Side chains at the interface of a minibinder and a LysR family regulator

The starting design is an 89-residue helical minibinder that lays its second helix across the target, with its first helix alongside. The target is a LysR family transcriptional regulator from Mailhella, possibly a single domain of it.

Target sequence: MKIPVKVRYRLWLECENEYVFGNGVAALLLGVEELGSLKKAAESLDMPYRGAWGRIHKAEKALGIALLDRPSDRQKGVTLTEDGRRLLEFFQRVDGQCGDHLARCLEEENPEYFEIDGIGH

Starting binder sequence: MSELDKQKKEIYKLIKKLQRKIRKYKRKVKKGKASEKDKEKLEKLEKIYKKAKIYYLVIRYRIENGMHSSNDGKKLKEIKKEFEEVINE

A model of the two together, with the target as the first chain:
Amino acid sequence: MKIPVKVRYRLWLECENEYVFGNGVAALLLGVEELGSLKKAAESLDMPYRGAWGRIHKAEKALGIALLDRPSDRQKGVTLTEDGRRLLEFFQRVDGQCGDHLARCLEEENPEYFEIDGIGH
Amino acid sequence: MSELDKQKKEIYKLIKKLQRKIRKYKRKVKKGKASEKDKEKLEKLEKIYKKAKIYYLVIRYRIENGMHSSNDGKKLKEIKKEFEEVINE
């Protein structure tokens, strides 16, 4: 009889030992780019809208770059800066590779004392 | 398996299906063999893919923070339905 285990991982970015960018911030930025709304992205995370802005500003301050372009021409609302888009794409690319590699590793495992629960993630 | 873990597994599988289908249609477009309907399907699939990526990040964020499911899987079912509708056209 084997012990069931779940294997998880998390990727985050730090700047000068400060946590600045992980799944939460990535979801907020992707929500702005793809859903057209930071508010909708925040709602999906059960996060107050002001809290979402707080997380973005904290990341921007630690990174020394702007991630969102705020005032624009009013009617369009918030958009990603080019730096924000590049950082989001970098994070998603590396994170996707990590997840895919972990799934492959786990498919090849047959540990004697553990049963891997939920292969791939 | 928790509800969030079930949804995470399902959305990951859907993302892989979307990636394969998008790659197929992109190759047809690159070779000049894509019909106008093929191009419409590609556009729809890319929109669904982006929704799926957002949902996948949301689920993982919730798991990291010990949260419960935000909508009991309703959003996941909607995304899966959109995918099936495009594929079966």

On the binder's second helix, Ile54, Leu57, Val58 and Tyr61 cover a largely nonpolar stretch of the target that includes Ala26, Ala27, Leu30 and Leu45, while Arg60 and Glu64 make polar contacts nearby. From the first helix, Asp5 pairs with the target's Lys6 and Arg8, and Tyr12 and Lys16 reach the target's Asp100.

All structures and binding effects here are predictions from computer models of the interface, not measurements. Each mutant is built on, and compared with, the best design so far, called the reference. At first this is the starting design.

The first mutant, Y61W, leaves predicted binding essentially unchanged. Tyr61, on the second helix, lies against the target's Gly24, Leu45, Met47 and Arg55 and hydrogen-bonds to that arginine. Tryptophan keeps the contacts with Gly24, Leu45 and Met47 but loses Arg55, while the binder's Arg62 gains a salt bridge to the target's Asp46. Another aromatic ring seems able to do much the same job, and the reference stays as it is.

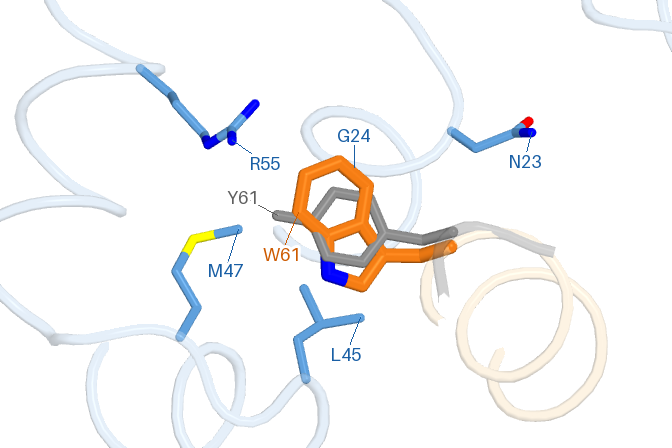
Y61W among target Gly24, Leu45, Met47 and Arg55, with the old side chain in gray, the new one in orange and target residues in blue. In every panel, a dashed line is a polar contact in that particular model; the text counts only contacts that most of the models share.

With Y12H, on the first helix, predicted binding is weaker. Tyrosine hydrogen-bonds to the target's Asp100 and rests on His121, whereas histidine does neither and settles against Gly120. The shorter side chain probably cannot span the same gap. A new salt bridge from the binder's Lys50 to the target's Glu33 does not make up the difference, so Tyr12 stays.

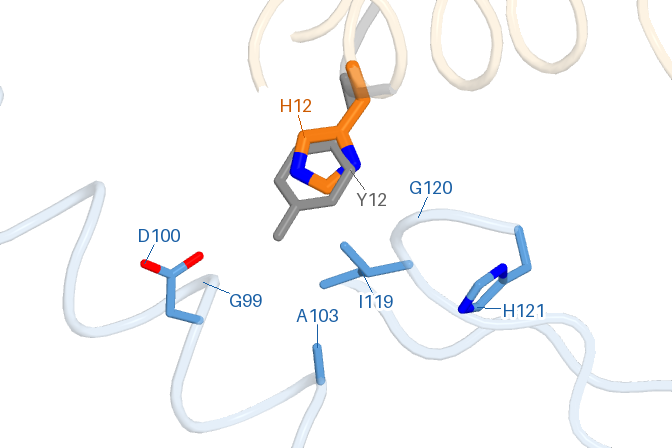
Y12H near target Asp100, Gly120 and His121.

Under R60E, the modelled interface deteriorates sharply. Arg60, on the second helix, hydrogen-bonds to the target's Tyr9, lies against Asn23 and forms a salt bridge with Asp95. The mutant has no reliably placed binding pose, so its contacts cannot be read. A plausible cause is repulsion between the new carboxylate and Asp95, and the substitution is discarded.

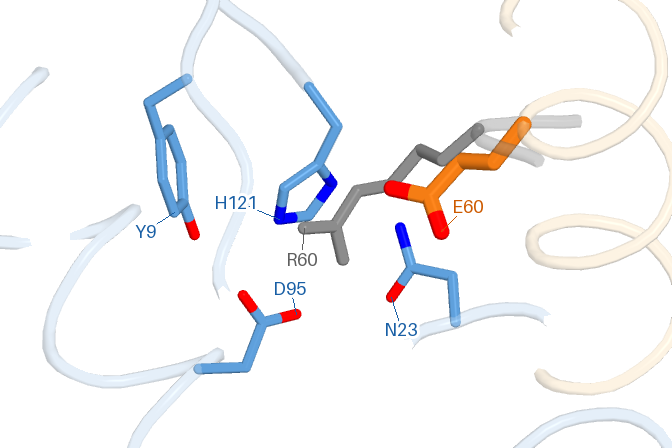
R60E with target Tyr9, Asn23, Asp95 and His121.

Y61K is expected to hurt binding severely. Of the tyrosine's target partners, lysine retains only Leu45, and it brings a positive charge close to Arg55, which previously offered a hydrogen bond. The binder's Glu64 gains a salt bridge to the target's Arg10 but packs less against Asn23. Since tryptophan is tolerated without touching Arg55, lost ring packing and charge repulsion are likelier explanations than the missing hydrogen bond. Tyr61 is retained.

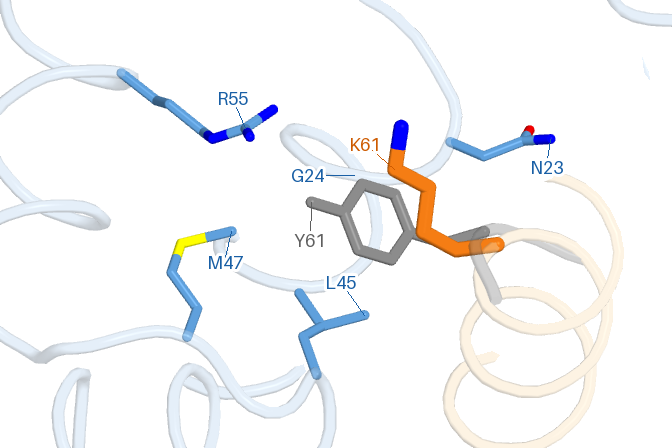
Y61K beside target Gly24, Leu45, Met47 and Arg55.

K9Q makes no appreciable difference to predicted binding. Lys9, on the first helix, has no persistent contact with the target, and glutamine comes to rest on Gly118 and Ile119 in the target's C-terminal tail. Touching a loop at the margin of the site apparently adds little, and the substitution is not adopted.

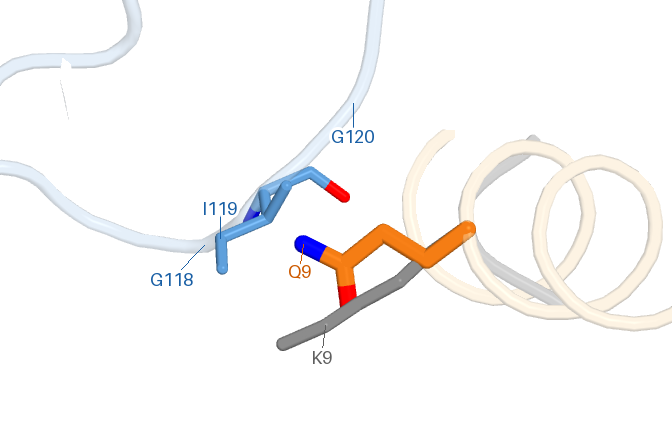
K9Q next to target Gly118, Ile119 and Gly120.

For E64L, predicted binding is reduced. Glu64, near the end of the second helix, lies against the target's Arg10 and Asn23 and hydrogen-bonds to Asn23. Leucine stays against Arg10, with a backbone hydrogen bond, but gives up Asn23. The binder's Leu57 also loses Asn23, although Arg60 makes more contact with the target's Tyr9. This polar corner seems to prefer a side chain that can accept a hydrogen bond, and the glutamate stays.

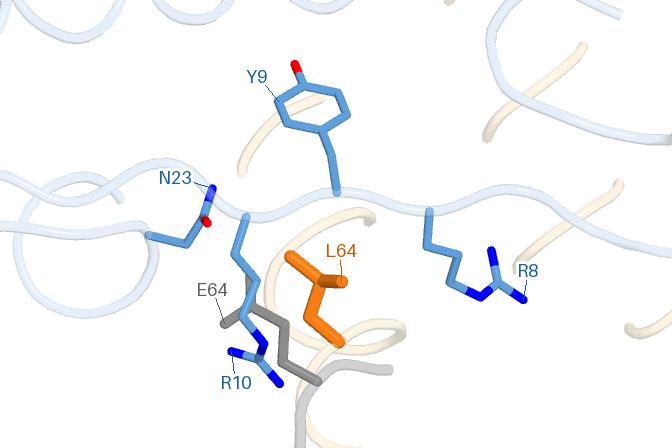
E64L among target Arg8, Tyr9, Arg10 and Asn23.

E64G gives weaker predicted binding. Without a side chain, the position only grazes the target's Arg10 and no longer reaches Asn23. Elsewhere, the binder's Arg62 pairs with the target's Asp46 and its Val58 leaves Ser44. Glycine may also loosen the helix, but the loss of Asn23 is shared with the leucine mutant and offers the simpler explanation. The reference is unaltered.

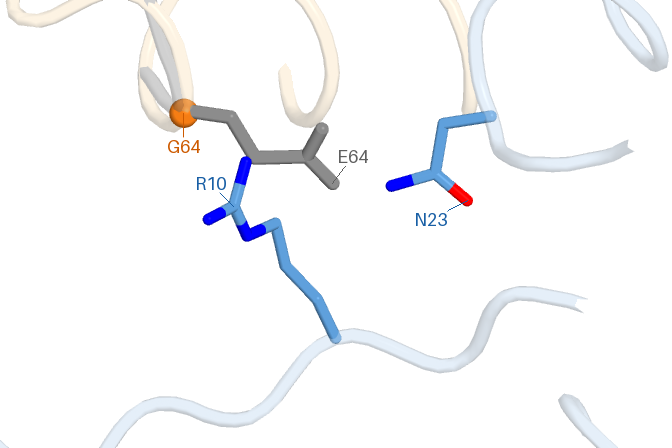
E64G with target Arg10 and Asn23.

With I54F, predicted binding is greatly improved. Ile54, on the second helix, touches the target's Leu30 and Glu34. Phenylalanine keeps Leu30 and spreads over Ala27, Gly31, Leu35 and Ser44. Alanine and glycine leave room on a helix surface, and the ring probably fills a nonpolar hollow that isoleucine cannot. Salt bridges also appear from the binder's Arg62 and Glu64 to the target's Asp46 and Arg10, respectively. Both have turned up in mutants that brought no benefit, which points to the ring's packing as the main cause. This mutant becomes the reference.

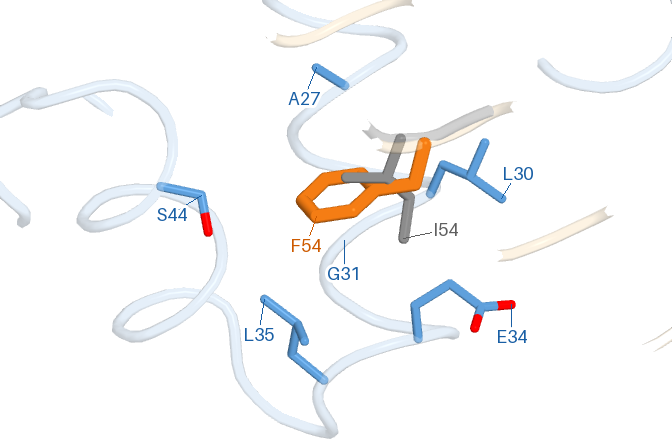
I54F among target Ala27, Leu30, Gly31, Glu34, Leu35 and Ser44.

Adding L57Y, one helical turn along, makes predicted binding stronger. Leucine covers the target's Asn23, Ala26 and Ala27. Tyrosine keeps these, extends to Leu30, Phe91, Gln92 and Asp95, and hydrogen-bonds to Asp95. It appears to suit a site with a nonpolar floor and an acidic edge, offering a ring to one and a hydroxyl to the other. The binder's Lys53 now touches the target's Gln92, its Lys51 touches Glu34, and its Phe54 trades Ser44 for Glu34. The reference now carries I54F+L57Y.

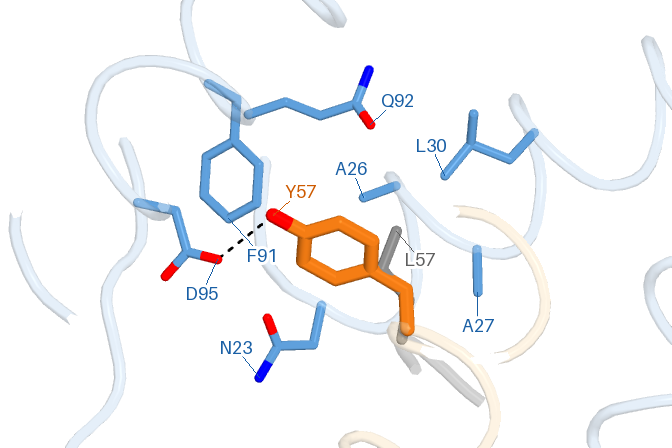
L57Y among target Asn23, Ala26, Ala27, Leu30, Phe91, Gln92 and Asp95.

K53Y reduces predicted binding. Lys53, on the second helix, lies along the target's Gln92, but tyrosine only brushes Leu30, Gln92 and Gly96, and the binder's Lys8 stops packing against the target's His121. The rigid ring seems to find no hollow to occupy here, so the lysine is kept.

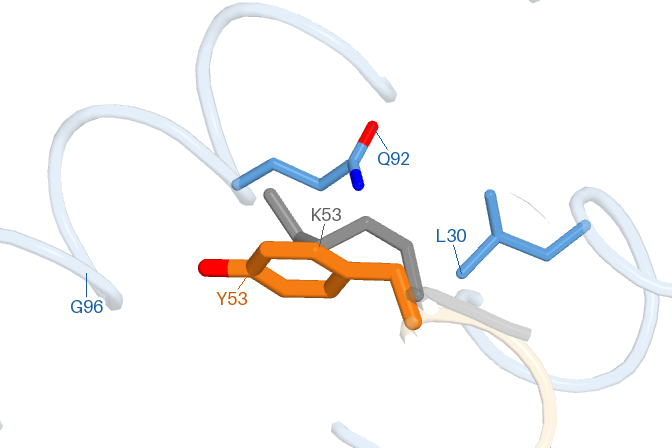
K53Y near target Leu30, Gln92 and Gly96.

After R60M, predicted binding is about the same. Methionine remains against the target's Asn23 but has neither the hydrogen bond to Tyr9 nor the salt bridge to Asp95. Those interactions therefore look dispensable in this reference, where the binder's Tyr57 also engages Asp95. The earlier glutamate result may owe more to adding a negative charge than to removing a positive one, though it was obtained before Phe54 and Tyr57 were present. Arg60 stays.

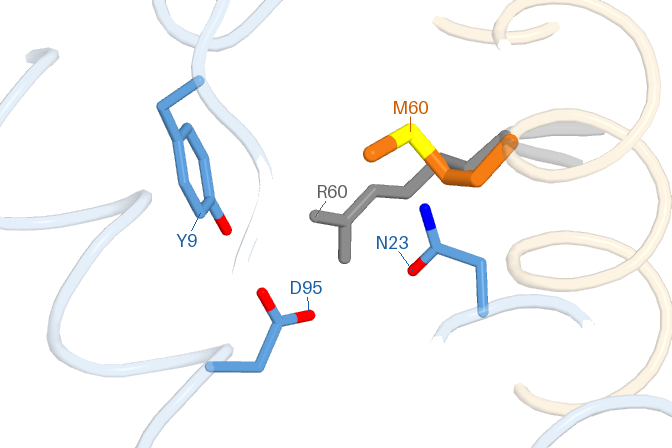
R60M with target Tyr9, Asn23 and Asp95.

The modelled interface deteriorates with Y57W. Tryptophan touches the same target residues as tyrosine but makes no hydrogen bond to Asp95. Its neighbours shift too: the binder's Lys53 loses the target's Gln92, Phe54 moves from Ala27 to Ser44, and Arg60 loses its hydrogen bond to Tyr9. A new hydrogen bond from the binder's Tyr56 to the target's His121 does not compensate. Both the hydroxyl and the smaller ring probably matter, and Tyr57 is retained.

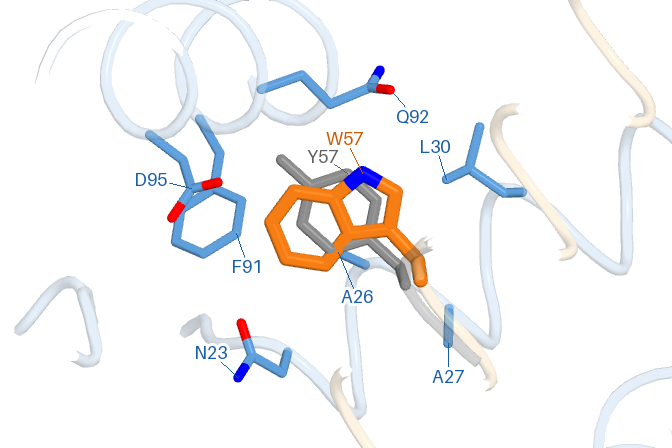
Y57W among target Asn23, Ala26, Ala27, Leu30, Phe91, Gln92 and Asp95.

K51H has little effect on predicted binding. Lys51, on the second helix, rests against the target's Glu34, and histidine hydrogen-bonds to it instead, while the binder's Lys53 loses contact with the target's Gln92. One polar contact at the rim seems about as good as another, and the reference stands.

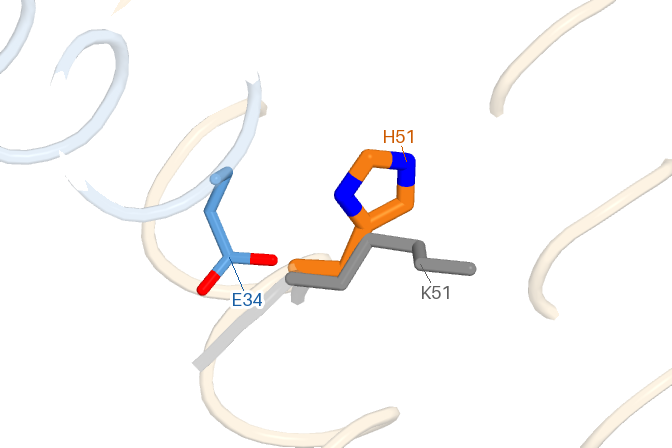
K51H beside target Glu34.

Predicted binding is effectively unchanged by R62Y. Arg62, on the second helix, hydrogen-bonds to the backbone of the target's Ser44 and pairs with Asp46. Tyrosine preserves the backbone bond and exchanges the salt bridge for packing on Leu45. The binder's Tyr61 gains packing on the target's Arg55, while its Phe54 and Met67 lose Ala27 and Asp46, respectively. Gains and losses appear to cancel, so the arginine remains.

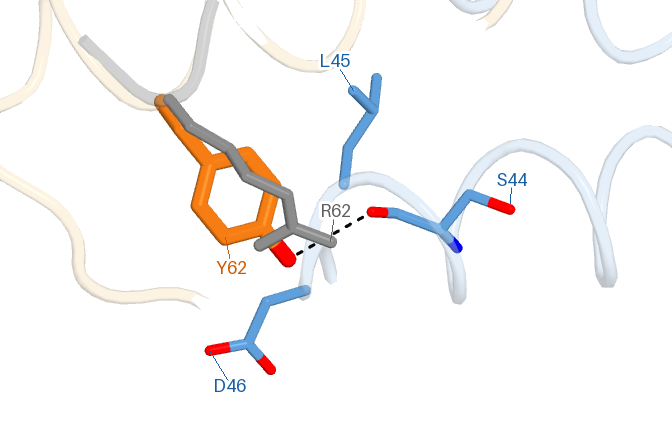
R62Y with target Ser44, Leu45 and Asp46.

R60F is expected to hurt binding. Like methionine, phenylalanine keeps the target's Asn23 and forfeits the polar bonds to Tyr9 and Asp95. The binder's Tyr61 gains packing on the target's Arg55, and its Met67 leaves Asp46. These contacts do not explain why it fares worse than methionine, though a rigid ring may fit less easily than a flexible chain. It is not carried forward.

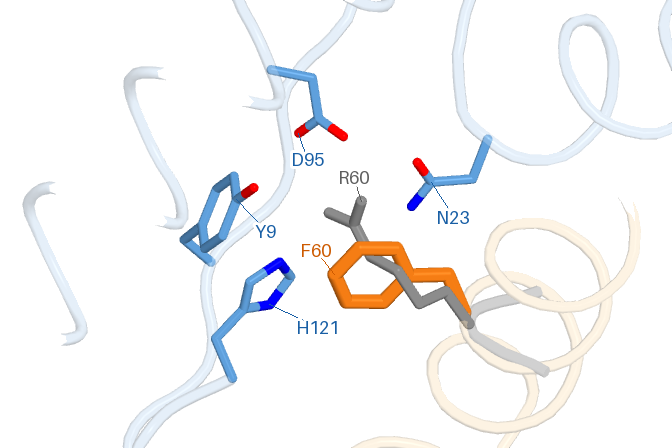
R60F with target Tyr9, Asn23, Asp95 and His121.

The K53Q mutant matches the reference in predicted binding. Glutamine hydrogen-bonds to the target's Gln92, where lysine simply lies against it, and the same shifts appear at the binder's Tyr61 and Met67. Taken with the tyrosine result, this suggests that a flexible polar side chain suits position 53, with or without a charge. Lys53 stays.

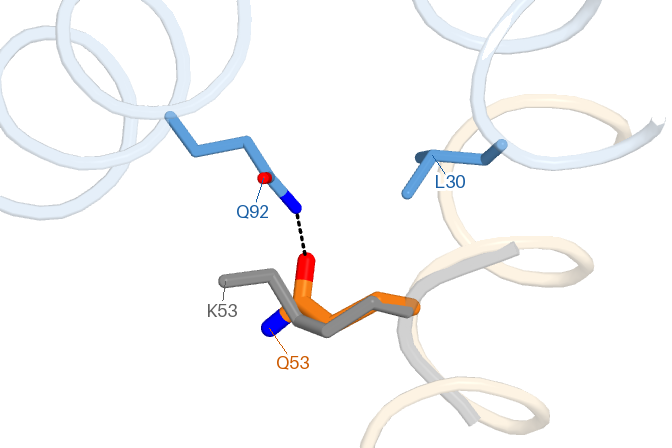
K53Q near target Leu30 and Gln92.

R60T leaves predicted binding about where it was. Threonine touches the target's Asn23 without the arginine's bonds to Tyr9 and Asp95. The binder's Tyr56 gains a hydrogen bond to the target's His121, and its Lys8 is no longer near the like-charged Arg8 of the target. Position 60 seems to accept a small neutral residue as well as a flexible one, but there is no gain to keep.

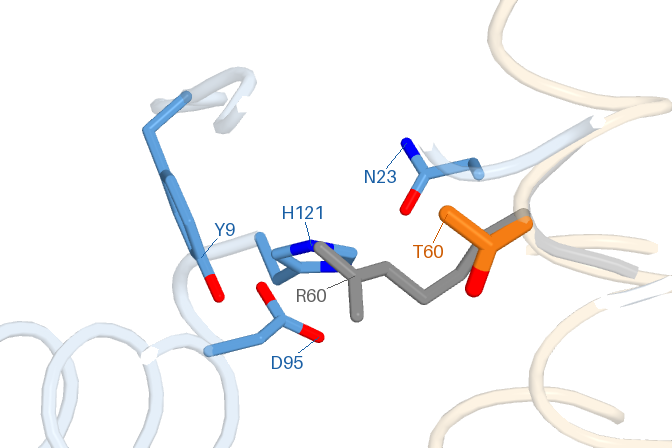
R60T with target Tyr9, Asn23, Asp95 and His121.

With V58I, predicted binding hardly moves. Valine and isoleucine both sit against the target's Leu45 from the second helix, and the extra carbon finds no new partner. The binder's Met67, in the loop after that helix, loses the target's Asp46. Either branched side chain appears adequate, and Val58 is kept.

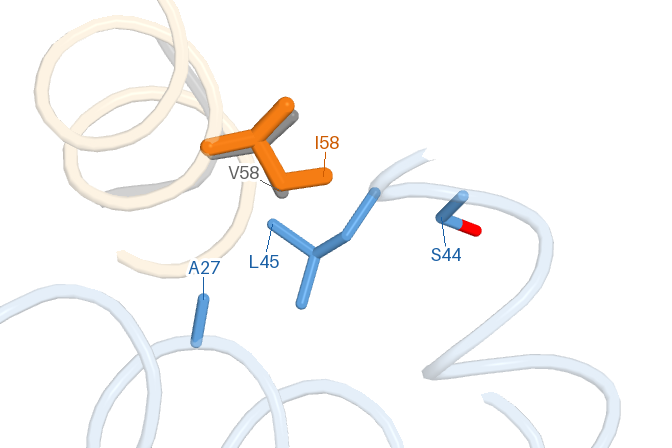
V58I near target Ala27, Ser44 and Leu45.

For R60Y, predicted binding is weaker. Tyrosine lies against the target's Asn23 and His121, and the binder's Tyr56 hydrogen-bonds to His121, but the bonds to Tyr9 and Asp95 are gone. Methionine and threonine lose those bonds without penalty, so the likelier problem is the bulky ring that tyrosine shares with phenylalanine. The arginine is retained.

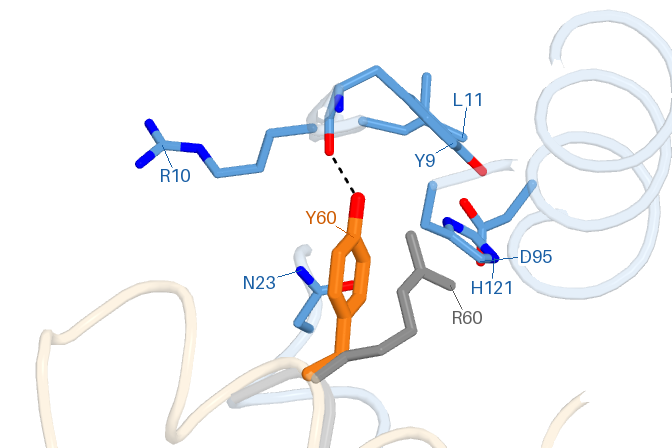
R60Y among target Tyr9, Arg10, Asn23, Asp95 and His121.

The best design overall is I54F+L57Y. Its predicted binding is far stronger than that of the starting design, and its interface is modelled with confidence.

Final binder sequence: MSELDKQKKEIYKLIKKLQRKIRKYKRKVKKGKASEKDKEKLEKLEKIYKKAKFYYYVIRYRIENGMHSSNDGKKLKEIKKEFEEVINE

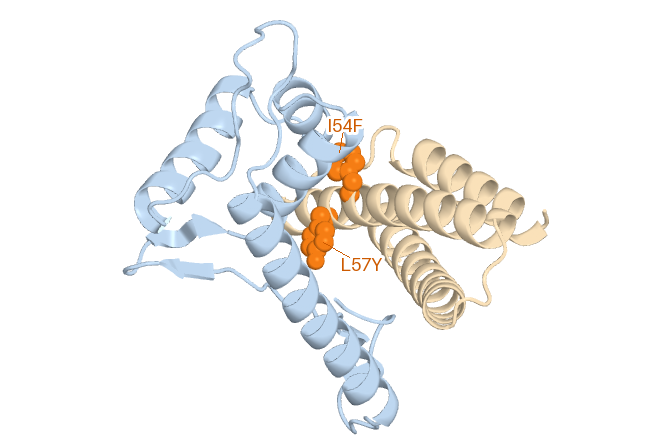
The final complex, with the target in pale blue, the binder in pale orange and the side chains changed by I54F+L57Y as orange spheres.

For this target, the predictions favor a row of aromatic side chains along the binder's second helix, each matched to its site. Position 54 does best with phenylalanine, over the target's Ala27, Leu30, Gly31 and Leu35. Position 57 prefers tyrosine, which reaches Phe91 and hydrogen-bonds to Asp95, over either leucine or tryptophan. Position 61 takes tyrosine or tryptophan against the target's Gly24, Leu45 and Met47. Around this core, the models favor the binder's Glu64 for its bond to the target's Asn23, and Tyr12 for its reach to Asp100 and His121.

Binder positions 9, 51, 58 and 62 tolerate the alternatives tried, position 53 takes lysine or glutamine, and position 60 takes arginine, methionine or threonine. The predictions argue most strongly against charges that match a nearby target charge, as with glutamate at 60 near Asp95 or lysine at 61 near Arg55. They also disfavor rings at 53 and 60, histidine at 12, and leucine or glycine at 64. Added bulk is expected to help only where the target has room to receive it.